The binder covered a surface of the HTH-type transcriptional repressor YtrA made up of a valine-rich strand near the N-terminus, the basic loops on either side of it, and parts of the neighbouring helices and loops.

Target sequence: MSFIERKVMSVVVFRIDRRSGVATYLQIVRQVEQALRMGALEEGDRLPTAAQVAATTKVNPNTTLKAYRELERAGLAEVRQGAGTFITRTLADPDSGPEWPLRTALTEWLHQARAEGLGGEEVQALFRAAFEAAYPPEK

Starting minibinder, 90 residues: LRIQVALSAESRGGGRRYTDDALVVFRADSPEALSEPSRGGRFSFAERIAFALRQLPPELQRRALAEILEQLRAAGVSEADLDRIRRALQ

A model of the two together, with the target as the first chain:
């Protein structure tokens, strides 16, 4: 049957950067948090098992379990014995999240910029300048 | 429908070689789920894949996309949905 308890569609990427100096478990925690912010993981989604992560990334399963316990301590995930680890809270608000209204506003701005005759290169230059003003480099 | 893509690429830093390992896990109940927004979400499936893959270095992004599209095609996903995913990452 193509319809199970819930219609789940999820995607998560675990990229392990062994050069970074950041502890591997923390890299996993941050990647789950980013997926939650971007909506790639949502409440009710199941995380990969520690065995699944180990088979591919060669991360010690205990490291993955440590990351998942940290997510549970933070209230973002829950271990359900025999069923796996599940997301229990989103970091994005789909009804009023800044990413949804900001996407609409950005799209409207691009339409208006195009209507006013700005070319793509001009738009990119303007965005870069505005971005640097809003997010200045840290020294 | 369940796709797992394991990727490795060499990179250099400080005169050393490193291997970047990545696991991309994608799960959907059926090919038809790819044509609809996620539960309660504002983002299409294509956008969610694109957001996830953008966490990878560009070379790994391209390899992951190619592998995901190939496996989705083999699973019966329509060319229209494959194109939406391709465009979302561009």
């Amino acid at each position: 049957m193509s319809f199970i308890e819930r219609k789940v569609m999820s995607v998560v990427v675990f990229r392990i950067d062994r050069r970074s100096g950041v502890a591997t478990y923390l890299q996993i925690v941050r990647q789950v948090e980013q997926a939650l912010r971007m909506g790639a993981l949502e409440e009710g989604d199941r995380l990969p098992t520690a065995a699944q992560v180990a088979a591919t990334t060669k991360v010690n399963p205990n490291t993955t379990l440590k990351a998942y316990r940290e997510l549970e301590r933070a209230g973002l995930a829950e271990v359900r014995q025999g069923a796996g680890t599940f997301i229990t809270r989103t970091l994005a608000d789909p009804d009023s999240g800044p990413e949804w209204p900001l996407r609409t506003a950005l799209t409207e701005w691009l339409h208006q910029a195009r209507a006013e005759g700005l070319g793509g290169e001009e738009v990119q230059a303007l965005f870069r300048a505005a971005f640097e003003a809003a997010y200045p480099p840290e020294k | 429908l369940r796709i797992q893509v394991a990727l490795s690429a060499e990179s250099r830093g400080g005169g050393r070689r490193y291997t970047d390992d990545a696991l991309v896990v994608f799960r959907a109940d059926s090919p038809e789920a790819l044509s609809e927004p996620s539960r309660g979400g504002r983002f299409s499936f294509a956008e969610r894949i694109a957001f996830a893959l953008r966490q990878l270095p560009p070379e790994l992004q391209r390899r992951a996309l190619a592998e995901i599209l190939e496996q989705l095609r083999a699973a019966g996903v329509s060319e229209a949905d494959l194109d939406r995913i391709r465009r979302a990452l561009q």

All structures and binding effects described here were computed, not measured. Each candidate was made from, and compared with, the best design up to that point, called the template. The first template, the starting design, had no reliably modelled position on YtrA. Residues belong to the binder unless assigned to the target.

## Candidate 1: positions 27 and 39

After leucine was put in place of Arg27 and glycine in place of Arg39, predicted affinity was about the same. Leu27, on the binder's second strand, only grazed target Val8, Met9 and Ser10, and loop residue Gly39 made no lasting contact. Neither mutation was kept.

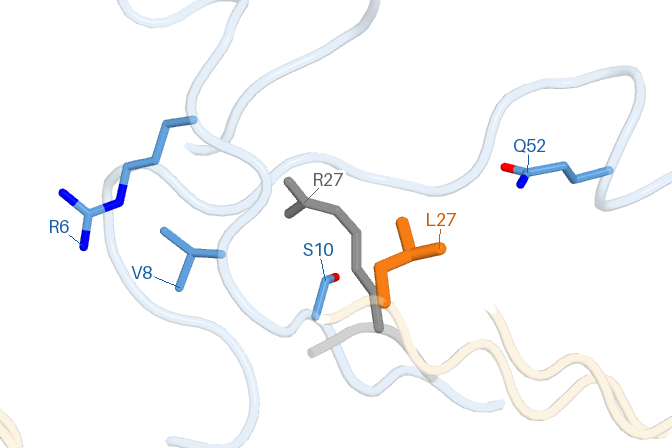
Leucine (orange) in place of Arg27 (gray), with target Arg6, Val8, Ser10 and Gln52 (blue). Dashes in these pictures mark polar contacts in a single prediction; a bond that most other predictions lack is treated as absent in the text.

## Candidate 2: positions 23 and 43

Computed against the template, glutamate in place of Leu23 with isoleucine in place of Phe43 was negative for binding. The mutations lay in the second strand and a loop, respectively. Neither design docked reliably, so contacts could not explain the loss.

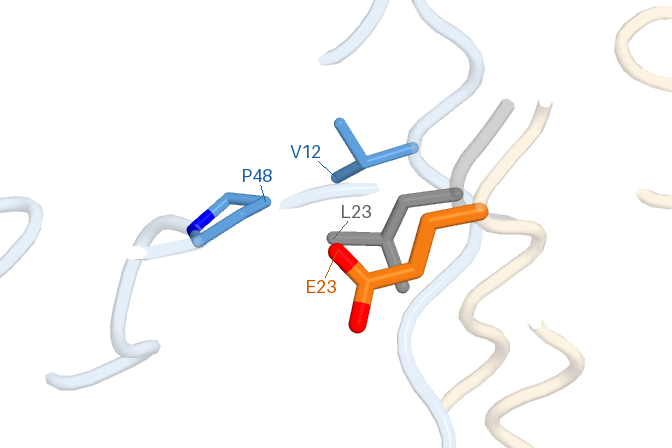
Glutamate in place of Leu23, overlaid in the candidate's pose, with target Val12 and Pro48.

## Candidate 3: positions 42 and 57

With tryptophan in place of Arg42 and glutamine in place of Pro57, predicted binding fell. These loop mutations removed a charge and a backbone constraint, but the binder's placement remained too uncertain to suggest a cause.

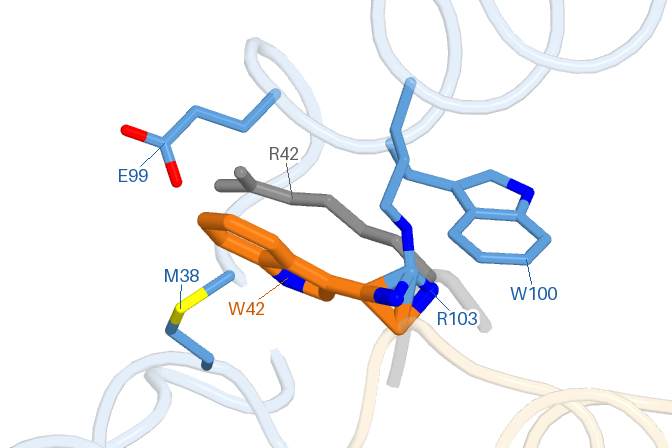
Tryptophan in place of Arg42, overlaid in the candidate's pose, with target Met38, Glu99, Trp100 and Arg103.

## Candidate 4: positions 43 and 48

The candidate with proline in place of Phe43 and lysine in place of Arg48 outperformed the template in predicted binding and replaced it. A well-defined complex now appeared. Loop residue Pro43 rested on target Gly39. Lys48, on the second helix, hydrogen-bonded to the backbone of target Met9, lay against target Val11 and Ala40, and formed a salt bridge with target Glu42. A stiffer loop and a well-placed charge may both have helped, but their effects were not separated.

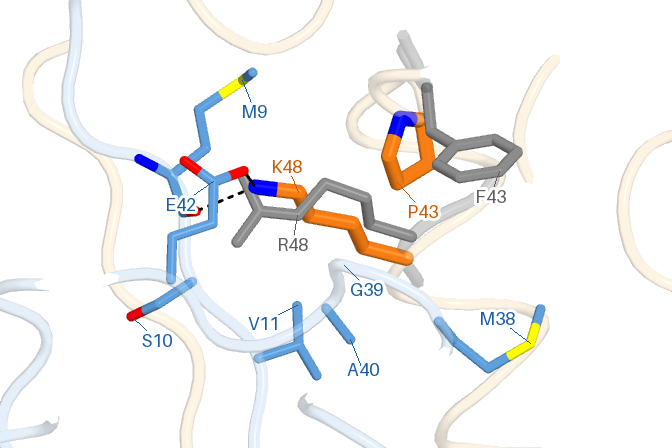
Proline in place of Phe43 and lysine in place of Arg48, with target Met9, Val11, Gly39, Ala40 and Glu42.

## Candidate 5: positions 23 and 36

After phenylalanine was put in place of Leu23 and arginine in place of Glu36, predicted affinity was far lower, and the defined complex was lost. Leu23 had paired with the backbone of target Phe14 and nestled against target Pro48, Gln52, Val53 and Thr56. Loop residue Glu36 had touched target Lys7 and Met9. The ring may have crowded leucine's site, or the arginine may have repelled target Lys7.

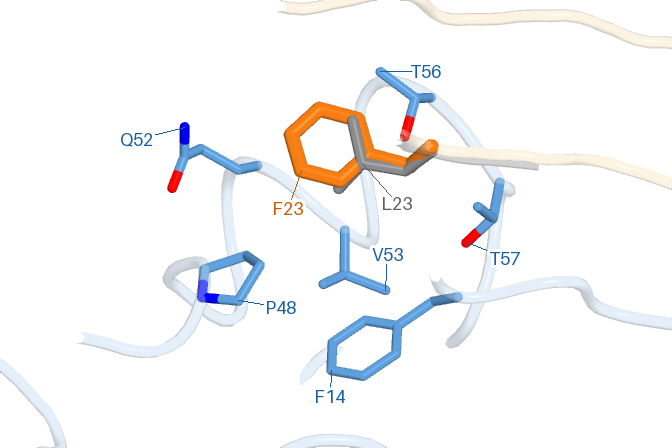
Phenylalanine in place of Leu23, overlaid in the template's pose, with target Phe14, Pro48, Val53 and Thr56.

## Candidate 6: position 48

Isoleucine in place of Lys48 was computed as roughly neutral for binding and was not kept. Ile48 leaned on target Met9 and Ala40 but lacked lysine's hydrogen bond and salt bridge. Those bonds therefore seemed dispensable, although a new salt bridge between Arg27 and target Asp45 may have compensated.

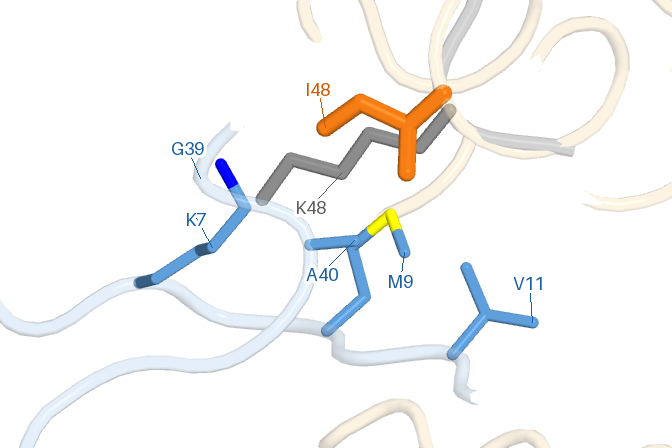
Isoleucine in place of Lys48, overlaid in the candidate's pose, with target Met9, Val11 and Ala40.

## Candidate 7: positions 4 and 33

With methionine in place of Gln4 and valine in place of Ala33, modelled binding fell, and the docking became uncertain. Gln4, on the first strand, had made a hydrogen bond to target Gln52 that methionine was ill-suited to replace. Ala33, on the first helix, had sat against target Lys7 and Met9, where a branched side chain may not have fitted.

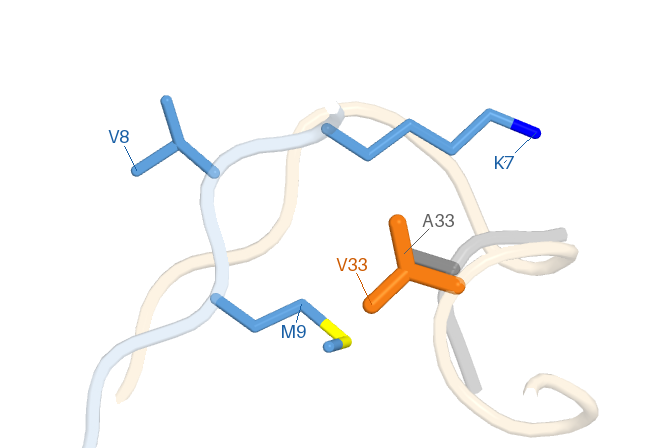
Valine in place of Ala33, overlaid in the template's pose, with target Lys7, Val8 and Met9.

## Candidate 8: positions 13 and 26

The candidate with aspartate in place of Gly13 and isoleucine in place of Phe26 far outperformed the template in predicted binding and was carried forward. Ile26, on the second strand, covered target Val11 as phenylalanine had, while Asp13, on the first, only brushed target Arg19. Elsewhere, Ser11 gained a hydrogen bond to target Arg19, and salt bridges joined Asp20 to target Arg15 and Glu36 to target Lys7. The binder may have settled better against these basic residues, though neither mutation could be credited alone.

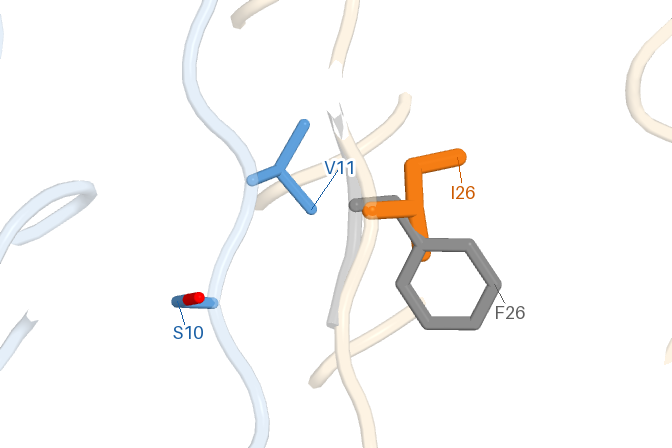
Isoleucine in place of Phe26, overlaid in the candidate's pose, with target Ser10 and Val11.

## Candidate 9: positions 36 and 52

After aspartate was put in place of Glu36 and arginine in place of Ala52, predicted affinity was lower. The shorter acid lost the salt bridge to target Lys7. On the second helix, Ala52 had touched only target Val13, whereas Arg52 also hydrogen-bonded to that residue's backbone and reached target Val11 and Ala40. The lost bridge, or a charge on this nonpolar patch, may have outweighed the added contacts.

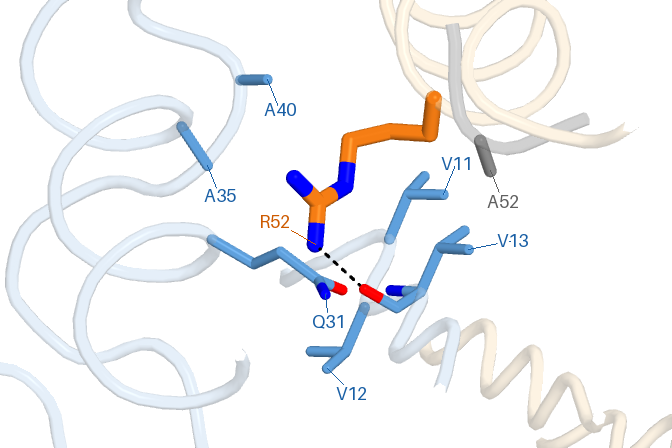
Arginine in place of Ala52, with target Val11, Val13 and Ala40.

## Candidate 10: positions 18 and 23

Computed against the template, arginine in place of Tyr18 with tyrosine in place of Leu23 was strongly negative for binding. No dependable complex remained after these second-strand mutations. Tyr18 had lain against target Arg19, which another arginine might repel, and Tyr23 may have been too bulky beside target Pro48, Val53 and Thr56.

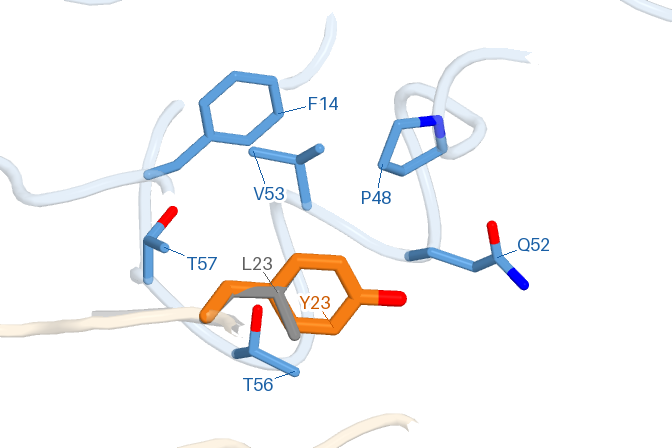
Tyrosine in place of Leu23, with target Phe14, Pro48, Val53 and Thr56.

## Candidate 11: positions 2 and 42

With histidine in place of Arg2 and glutamine in place of Arg42, predicted binding stayed about level, and the template stood. His2, on the first strand, lost arginine's hydrogen bond to target Gln52. Gln42 gave up a salt bridge with target Glu42 but also removed a positive charge near target Arg6, effects that may have cancelled.

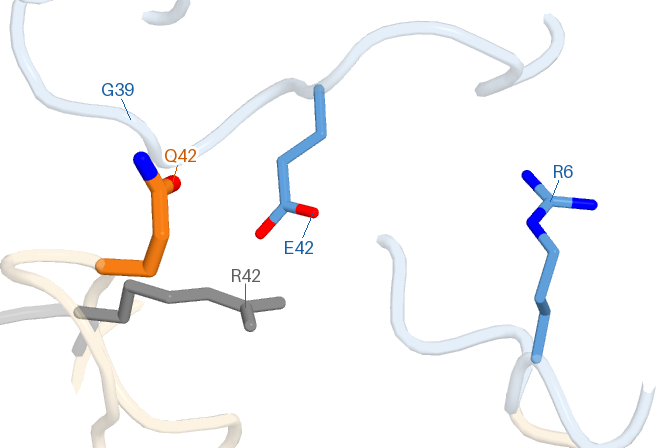
Glutamine in place of Arg42, with target Arg6, Gly39 and Glu42.

## Candidate 12: positions 23 and 52

The candidate with asparagine in place of Leu23 and methionine in place of Ala52 fell far short of the template in predicted binding. Asn23 kept the backbone pairing and hydrogen-bonded to target Thr56, but no longer reached target Pro48 or Val53. Met52 spread over target Val11, Val12, Val13, Ala35 and Ala40, while polar bonds to target Lys7, Arg18 and Arg19 disappeared elsewhere. Lost nonpolar contact at position 23 and crowding at position 52 were both plausible causes.

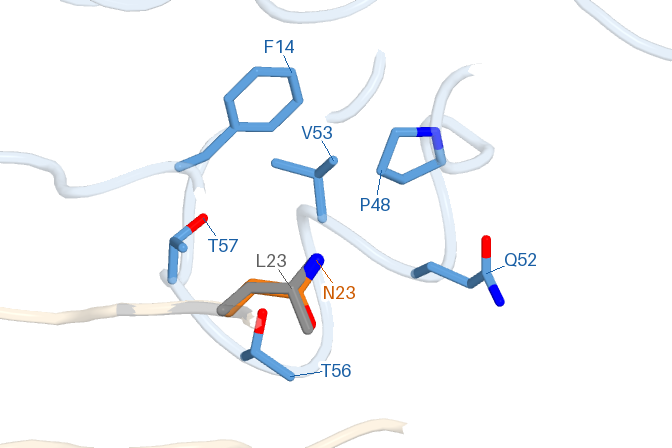
Asparagine in place of Leu23, with target Phe14, Pro48, Val53 and Thr56.

## Candidate 13: position 42

After histidine was put in place of Arg42, predicted affinity was about the same, and arginine was retained. A hydrogen bond replaced the salt bridge to target Glu42. Relief of repulsion from target Arg6, or a new salt bridge between Asp13 and target Arg19, may have balanced that exchange.

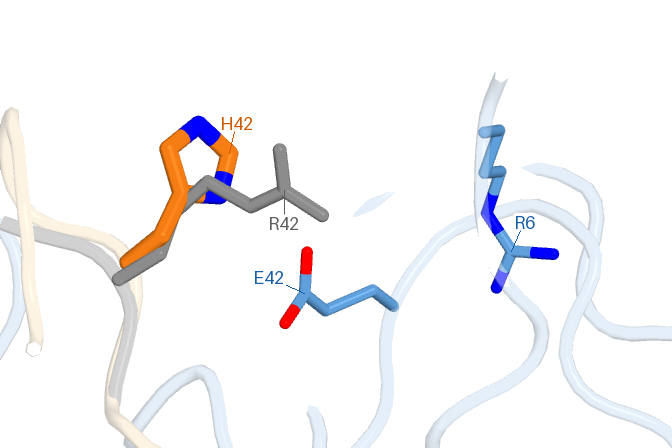
Histidine in place of Arg42, with target Arg6 and Glu42.

## Candidate 14: position 45

Leucine in place of Phe45 was computed as positive for binding and entered the template. On the second helix, Phe45 had contacted target Met9 and Val11, whereas Leu45 touched only the methionine. The smaller side chain may have fitted more easily, but no contact was gained to explain the improvement.

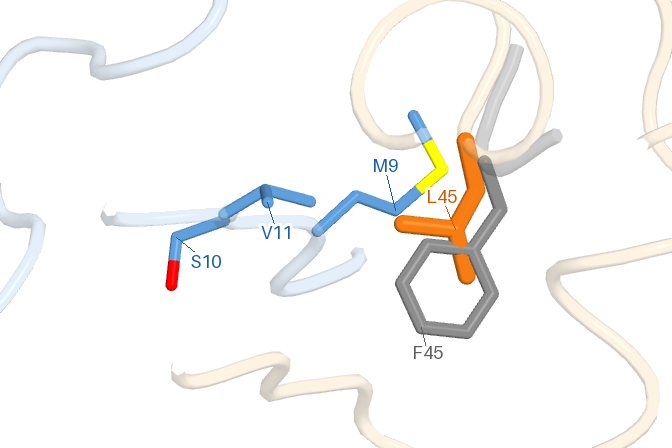
Leucine in place of Phe45, with target Met9, Ser10 and Val11.

## Candidate 15: positions 21 and 45

With arginine in place of Asp21 and phenylalanine in place of Leu45, predicted binding fell. Arg21, on the second strand, kept the backbone pairing with target Ile16 but lost the salt bridge to target Arg18, and Asp20 lost its bridge to target Arg15. Phe45 regained contact with target Val11 but reversed a favorable mutation, so the decline could not be assigned to arginine alone.

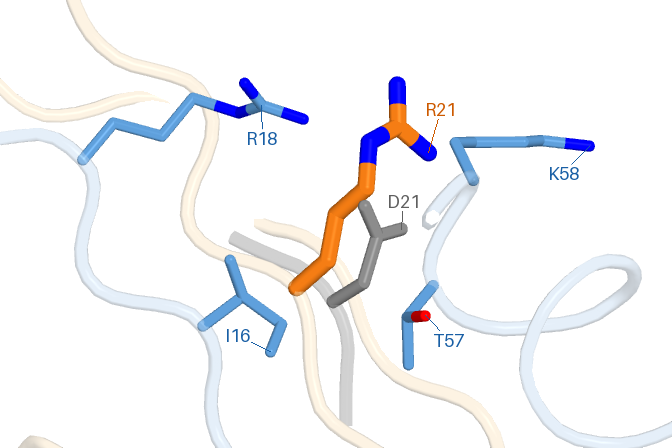
Arginine in place of Asp21, with target Ile16, Arg18, Thr57 and Lys58.

## Candidate 16: position 21

The candidate with tryptophan in place of Asp21 greatly underperformed the template in predicted binding and could not be placed reliably. Asp21 had bonded to target Ile16 and Arg18 while resting on target Thr57. The large, neutral ring could not form the salt bridge and may also have disturbed the strand pairing.

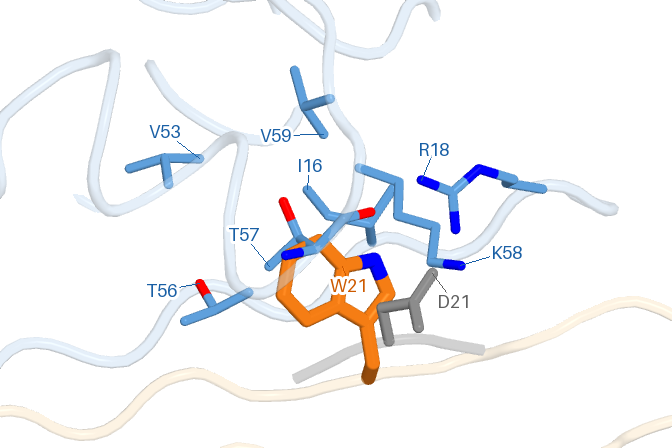
Tryptophan in place of Asp21, overlaid in the template's pose, with target Ile16, Arg18 and Thr57.

## Final design and target preferences

Candidate 14 was best overall, with predicted binding far above that of the starting design. It carried Asp13, Ile26, Pro43, Leu45 and Lys48.

Final sequence: LRIQVALSAESRDGGRRYTDDALVVIRADSPEALSEPSRGGRPSLAEKIAFALRQLPPELQRRALAEILEQLRAAGVSEADLDRIRRALQ

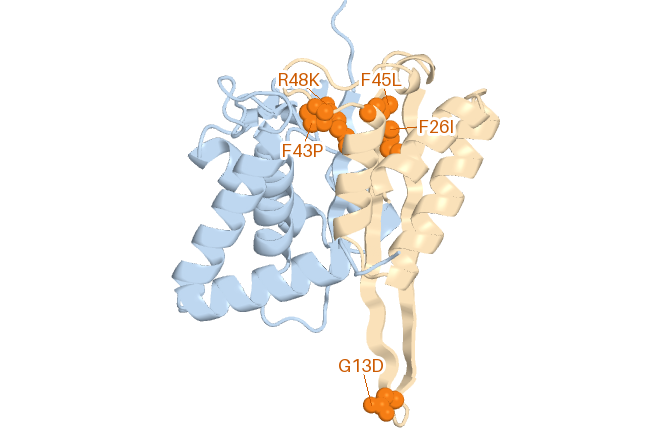
The final complex, with the target pale blue, the binder pale orange and side chains that differ from the start as orange spheres.

The predictions favored a binder strand paired with the target's N-terminal strand through the backbones of Asp21, Leu23, Val25 and Arg27. They favored leucine at position 23, beside target Pro48, Val53 and Thr56, although every alternative came with a second mutation. Acids at positions 20, 21 and 36 complemented target Arg15, Arg18 and Lys7, respectively. Modest nonpolar side chains at positions 26, 45 and 52 suited target Val11, Met9 and Val13. Pro43 with Lys48, and Asp13 with Ile26, were favored as pairs, while position 48 tolerated isoleucine and position 42 glutamine or histidine.

The predictions most directly disfavored tryptophan at position 21 and phenylalanine at 45. Paired mutations also argued against aromatic or polar residues at 23, long side chains at 52, and arginines facing the target's basic loops.